Engineer: The surface to be covered is a long helical stretch of cell division protein ZapB from Acidobacteriaceae, where leucines, valines and alanines lie among polar and charged side chains. The binder is a 64-residue minibinder.

Target: MSTVALKDAELPISADDFNALEQRVLRTVELLKQEREARAMAEQNANTLQQLLDEQSAQLTKVQEQVKAFEQERETVRQRVERLLNQLEEISA

Starting binder: LDAIIAALEKTLKQSDSLLKIAYKPLAEAEAAGNDKDVAFHEKAIKKDKKNKSIIKEQLKKMKD

Structure prediction before any mutation:
Amino acid sequence: MSTVALKDAELPISADDFNALEQRVLRTVELLKQEREARAMAEQNANTLQQLLDEQSAQLTKVQEQVKAFEQERETVRQRVERLLNQLEEISA
Amino acid sequence: LDAIIAALEKTLKQSDSLLKIAYKPLAEAEAAGNDKDVAFHEKAIKKDKKNKSIIKEQLKKMKD
């Protein structure tokens, strides 16, 4: 008994060898599908982050406009007070 | 004036929250060697840090 003759027939693919190769291919395909799904989820999360950032930038612009209006009003009041103080100085003089 | 300061402080807090949301995906992209995702998240973090700097500058001016 010797496996040498069977070794000479090693090139023919057995049903077990083909099944093992098929399972390895199927596993690789499944891993690629999982990677594609993870990629799609990551892209959706990135799009959501970008949208939130854009909304924050718009809110900041609105607040900056409110600050500008407040500063203009404060300067108007300051000028009115300055004129009143000048009138008091003229009377005291 | 208090309402404007409160709005700026709320926006600053949102900016810090956005940084927390962005750093984990950045670290995952770096570990995976995904250069495209790294660039995207770095750009988002840079923009958020710029907005944060603007908010801090304005808050300092309003409190003086």
């Amino acid at each position: 008994m010797s496996t040498v003759a069977l070794k000479d027939a090693e090139l023919p693919i057995s049903a077990d060898d083909f099944n093992a190769l098929e399972q390895r291919v199927l596993r690789t395909v499944e891993l690629l599908k999982q990677e594609r799904e993870a990629r799609a989820m990551a892209e959706q999360n990135a799009n959501t982050l970008q949208q939130l950032l854009d909304e924050q930038s718009a809110q900041l612009t609105k607040v900056q406009e409110q600050v500008k209006a407040f500063e203009q009003e404060r300067e108007t009041v300051r000028q009115r007070v300055e004129r009143l103080l000048n009138q008091l100085e003229e009377i005291s003089a | 004036l208090d309402a404007i300061i409160a709005a700026l402080e709320k926006t600053l807090k949102q900016s810090d929250s956005l940084l927390k949301i962005a750093y984990k995906p950045l670290a995952e992209a770096e570990a995976a060697g995904n250069d495209k995702d790294v660039a995207f998240h770095e750009k988002a973090i840079k923009k958020d840090k710029k907005n944060k700097s603007i908010i801090k500058e304005q808050l300092k001016k309003m409190k003086d």

Analyst: All the structures and outcomes here come from computational predictions, not measurements.

Engineer: In the first round, does binding get worse or better with T11L?

Analyst: Far better, the prediction says. The starting binder has no reliable placement on ZapB. Now L11, in its first helix, lies against target Q59, L60 and V63, and its backbone hydrogen-bonds to target Q56. Leucine probably suits this largely nonpolar patch better than small, polar threonine. This becomes the baseline, the best design so far, on which edits are made and judged.

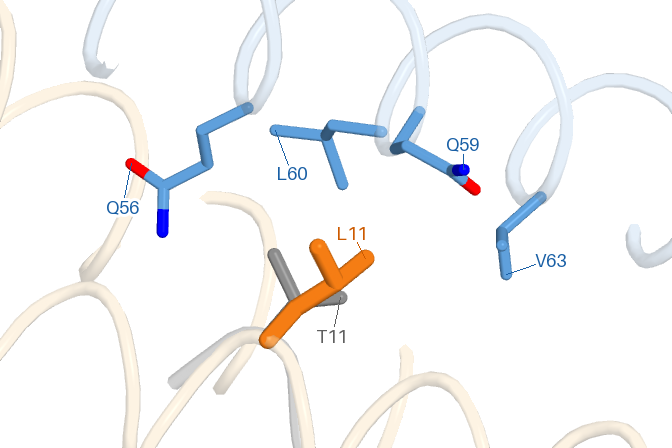
T11L, with the old side chain gray, the new one orange, and target Q56, Q59, L60 and V63 blue. The close-ups each come from a single predicted structure, whose polar contacts are dashed; the discussion ignores those that don't recur across predictions.

Engineer: Does combining P25Q, D48L and M62V help or hurt?

Analyst: It helps predicted binding, and all three join the baseline. Q25 reaches target N45, where proline had no steady partner. In the second helix, L48 rests on target L53, which aspartate only grazed, plausibly a better match for a nonpolar surface. V62 keeps target V67 but gives up methionine's contacts with F70 and E71. Elsewhere, binder S15 gains a hydrogen bond to target Q56, binder L18 shifts to target L49, and binder L11 leaves target V63. No single edit can take the credit.

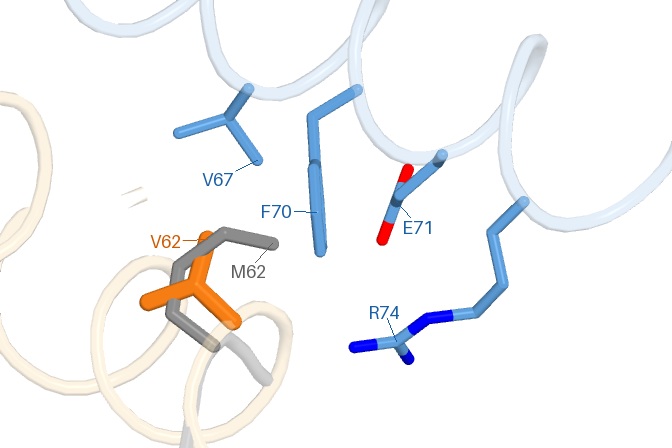
M62V beside target V67, F70, E71 and R74.

Engineer: Choose one label for D37L, H41Y and D64S together: beneficial, detrimental or neutral.

Analyst: Neutral, as modelled, so the baseline stays. L37 sits more firmly than aspartate on target A42. Y41 keeps histidine's contact with target A46, hydrogen-bonds to its backbone and reaches L49. The backbone of S64 bonds to target R74, while binder Q25 loses target N45. Added contacts need not improve a design.

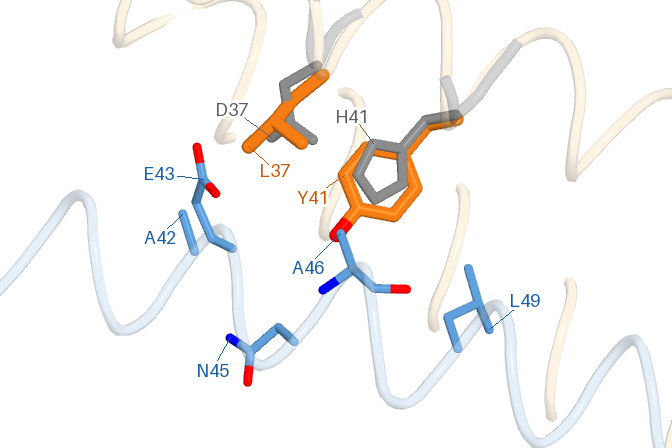
H41Y and D37L with target A42, E43, N45, A46 and L49.

Engineer: Would you expect K61I to help the binder engage?

Analyst: No, predicted engagement is about the same, and the edit is left out. Late in the second helix, isoleucine keeps lysine's contact with target E71 and adds V67, without evident benefit.

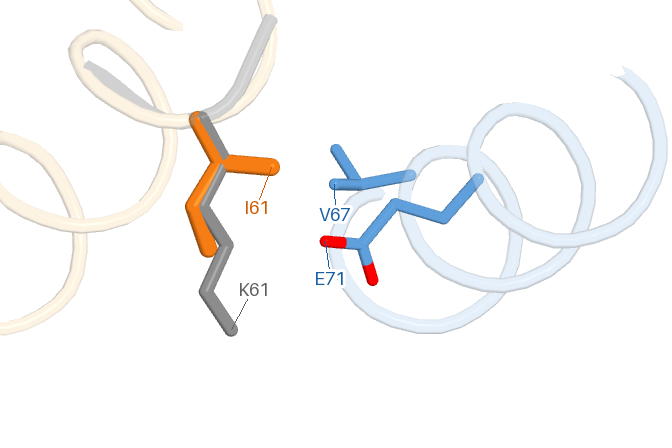
K61I near target V67 and E71.

Engineer: True or false: L11W would cost some binding.

Analyst: True, binding is predicted to fall, so leucine stays. Tryptophan keeps leucine's contacts and adds target V63, but binder I4 loses target Q66, and binder Q14 no longer rests against target Q56. The large ring may push its neighbours out of position.

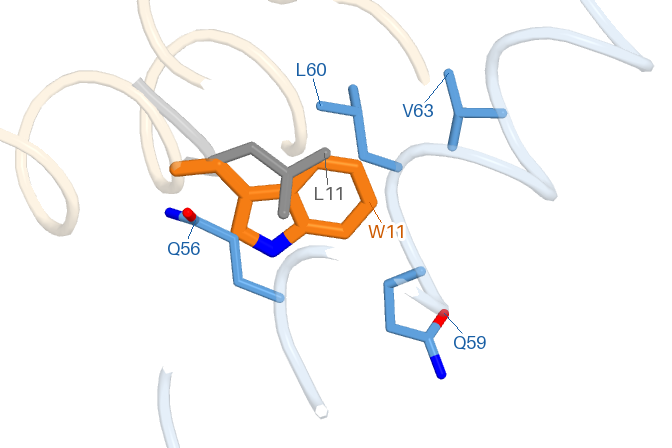
L11W among target Q56, Q59, L60 and V63.

Engineer: Is Q14S expected to enhance or reduce affinity?

Analyst: It is expected to do neither, and Q14 stays. This first-helix glutamine lies against target Q56 and hydrogen-bonds to it, whereas the shorter serine hardly reaches. That bond appears dispensable.

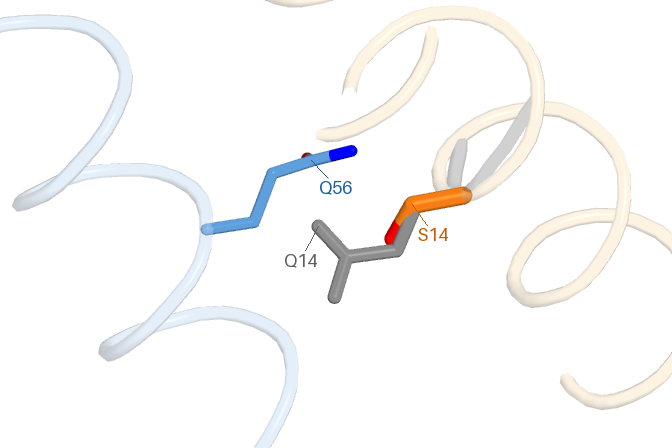
Q14S opposite target Q56.

Engineer: Does binding get worse or better with I55Y?

Analyst: Worse, by prediction, so I55 remains. From the second helix, isoleucine touches target L60. Tyrosine does too, and adds a hydrogen bond to target Q56, but binder L11, Q14 and L18 lose their packing against target L60, Q56 and L49, respectively. Its bulk may displace the first helix.

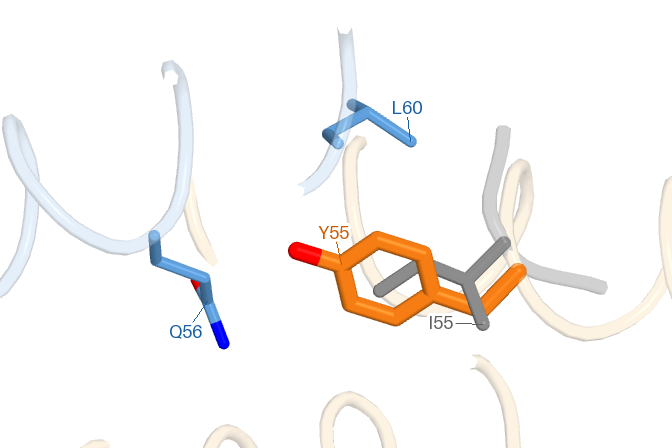
I55Y with target Q56 and L60.

Engineer: Do I4T, L11H and L18K together help or hurt?

Analyst: They hurt badly in the prediction and are dropped. In the baseline, I4 meets target Q66, L11 meets target Q59 and L60, and L18 meets target L49 and L52. With polar or charged replacements, the binder cannot be placed with confidence. The first helix probably needs its nonpolar face, though each edit's share is unknown.

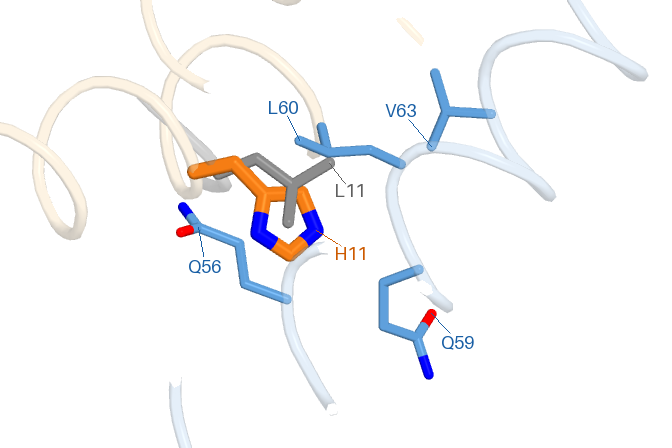
L11H with target Q56, Q59, L60 and V63.

Engineer: Is a round of L11F, Q14I and D37T beneficial, detrimental or neutral?

Analyst: Detrimental, as computed, and none is kept. F11 adds target V63 to leucine's contacts, I14 cannot make glutamine's hydrogen bond to target Q56, and T37 loses aspartate's faint touch on target A42 and A46. Binder N51 also loses its bond to target Q56. Aromatic crowding at binder position 11 would fit the tryptophan result, but is not isolated here.

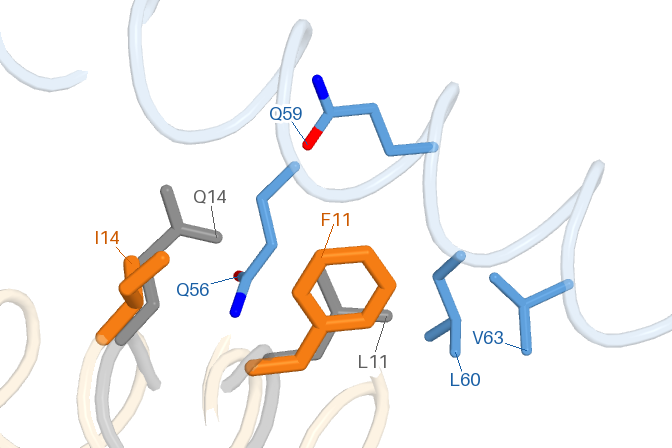
L11F and Q14I facing target Q56, Q59, L60 and V63.

Engineer: Would you expect L1W, A44W and N51H to help engagement?

Analyst: No, they are predicted to hinder it severely, leaving no reliable binding position, so the baseline stands. Before, L1 touches target F70, A44 grazes target L49 and L53, and N51 hydrogen-bonds to target Q56 and S57 while touching L60. Bulky rings, lost hydrogen bonds or both could be responsible.

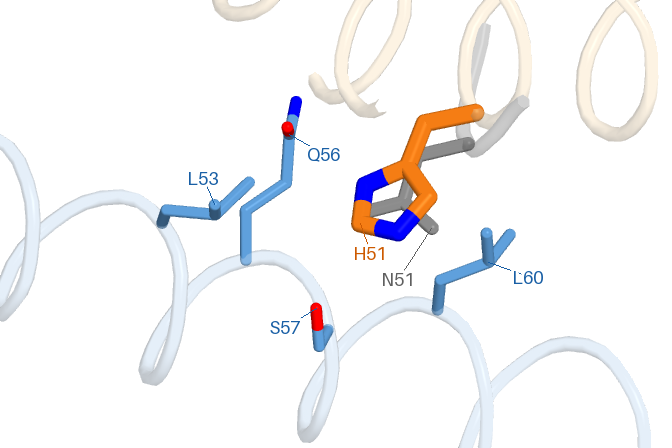
N51H with target L53, Q56, S57 and L60.

Engineer: True or false: K61R would cost some binding.

Analyst: False; predicted binding is retained, with no gain, so K61 stays. Arginine turns lysine's contact with target E71 into a salt bridge, while binder Q58 loses target V67. The changes may offset each other.

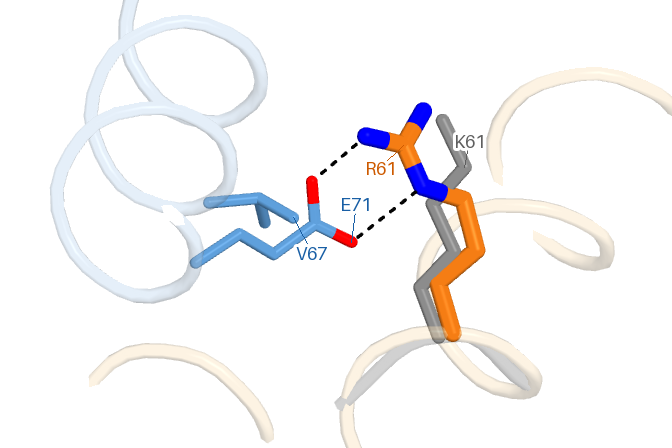
K61R beside target V67 and E71.

Engineer: Is D64K expected to be affinity-enhancing or affinity-reducing?

Analyst: Expected to be neither, and it is not adopted. The terminal aspartate only brushes target R74. Lysine hydrogen-bonds to it through the backbone but brings like charges together, perhaps cancelling any benefit.

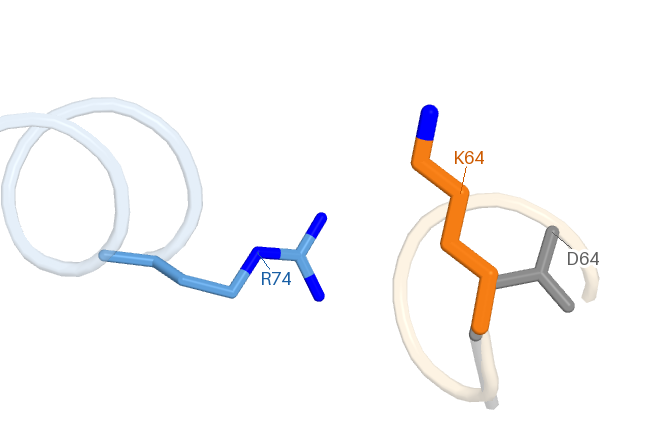
D64K next to target R74.

Engineer: Is binding worse or better with L1S, D37L and D64S?

Analyst: Better, according to the prediction, and all three enter the baseline. S1 touches target F70 as leucine did. L37 settles against target A42 and E43, and the S64 backbone bonds to target R74, where both aspartates made only glancing contact. Those two edits were neutral alongside H41Y, so context seems to matter, but the contacts do not explain the difference.

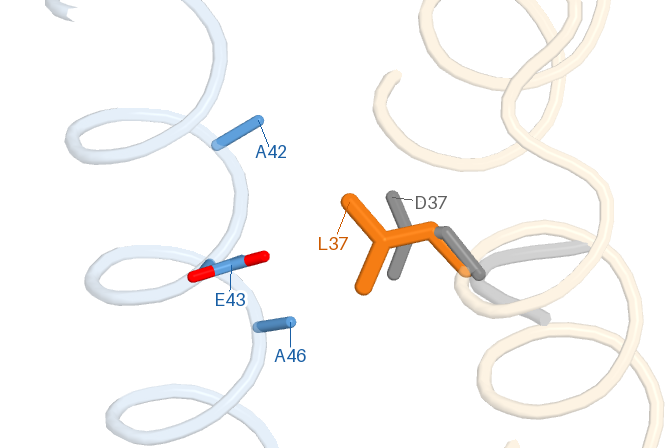
D37L near target A42, E43 and A46.

Engineer: Do L18M, I21L and A44L help or hurt?

Analyst: Neither, as modelled, so they are set aside. M18 keeps target L49 and L52 and adds Q56. L21 closes in on target L49, which isoleucine skimmed, and L44 covers target L49, Q50 and L53, where alanine scarcely reached. More packing here seems unnecessary.

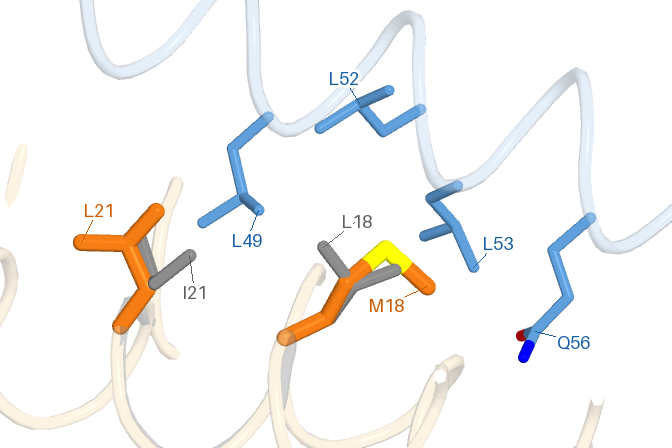
L18M and I21L along target L49, L52, L53 and Q56.

Engineer: Which label fits L11W on this baseline: beneficial, detrimental or neutral?

Analyst: Detrimental again in the prediction, so L11 stays. Tryptophan holds target Q56 and Q59 but loses leucine's contact with L60. Binder I4 and Q14 again lose packing against target Q66 and Q56, which supports the idea that the ring is too large.

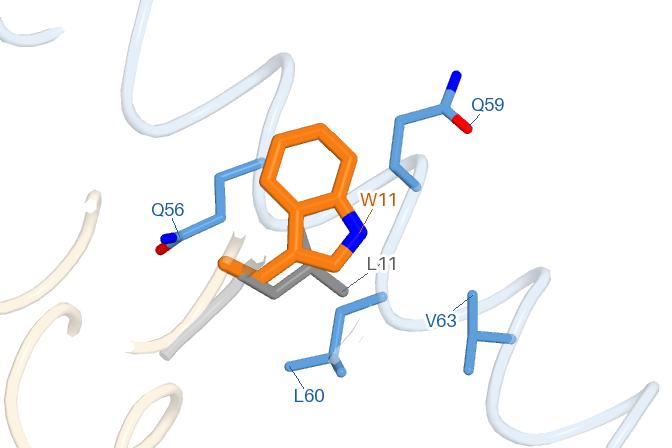
L11W beside target Q56, Q59, L60 and V63.

Engineer: Should N34S, N51F and V62E help the binder engage?

Analyst: No, they are predicted to hinder it greatly, and none is kept. F51 touches target Q56 and S57 but lacks asparagine's hydrogen bonds to them and its contact with L60. E62 abandons valine's partners, target V67 and F70, and puts negative charge near E71. In the loop, S34 loses a marginal contact with target R39. Lost bonds and repulsion are plausible causes, but cannot be separated.

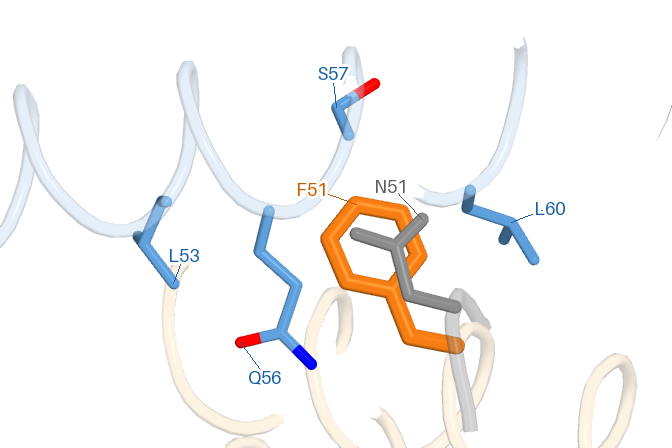
N51F facing target L53, Q56, S57 and L60.

Engineer: True or false: L8I would cost some binding.

Analyst: False; computed binding is about the same, and L8 stays. Either side chain rests on target V63, suggesting that this first-helix site accepts both shapes. Binder L11 gains target V63, while binder Q58 loses target V67.

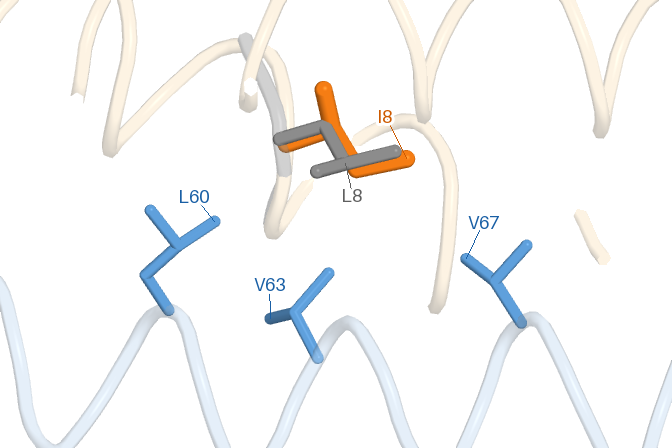
L8I with target L60, V63 and V67.

Engineer: Are S1I, L8F and Q14S together expected to enhance or reduce affinity?

Analyst: They are expected to reduce it, and the baseline holds. I1 keeps target F70, F8 spreads from target V63 onto L60 and V67, and S14 loses the bond to target Q56. The first helix gains contacts, but on the second, I54 and Q58 lose target Q64, and Q58 also loses target V67. Q14S alone was neutral earlier, so the ring may be tilting the binder, though S1I could contribute.

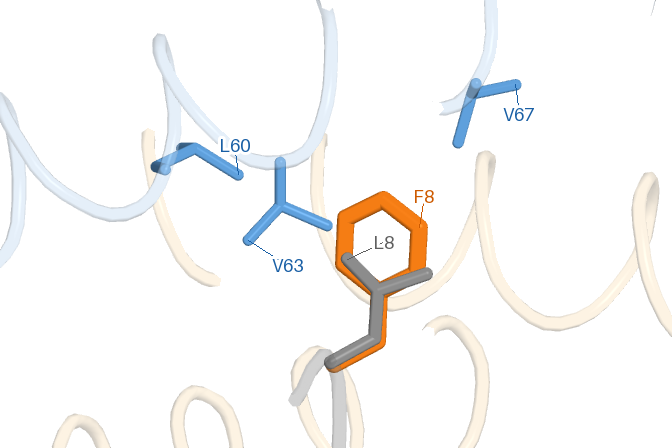
L8F against target L60, V63 and V67.

Engineer: Which design is best overall?

Analyst: The one carrying L1S, T11L, P25Q, D37L, D48L, M62V and D64S. It is predicted to bind far better than the start, with a confidently modelled interface.

Its sequence: SDAIIAALEKLLKQSDSLLKIAYKQLAEAEAAGNDKLVAFHEKAIKKLKKNKSIIKEQLKKVKS

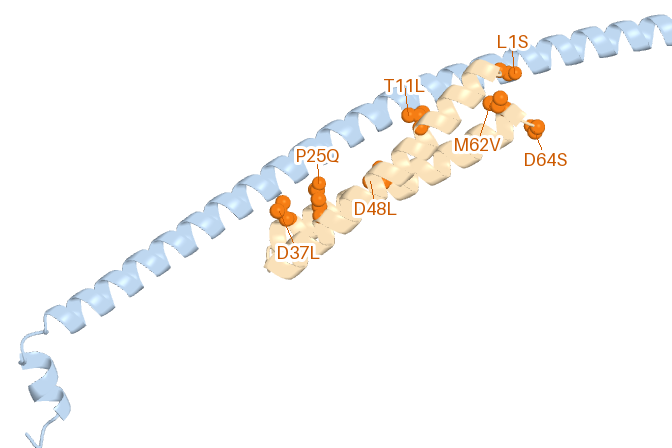
The whole complex, with the target pale blue, the binder pale orange and side chains that differ from the start as orange spheres.

Engineer: What does this target want from a binder?

Analyst: The predictions favor medium-sized aliphatic side chains along the target's nonpolar stripe. The clearest case is binder L11 against target Q59 and L60. Around it, binder I4, L8, L18, L48, I55 and V62 cover target Q66, V63, L49, L53, L60 and V67, respectively, though their individual contributions are less certain.

They also favor compact polar partners for target Q56 and S57, with binder N51 bonding to both and binder S15 to Q56. Binder positions 14, 61 and 64 tolerate change. They disfavor large aromatics at binder positions 11 and 55, even where these add contacts. On the weaker evidence of combined edits, they also argue against a polar first-helix face, rings at binder positions 8 and 51, and negative charge at binder position 62, beside target E71.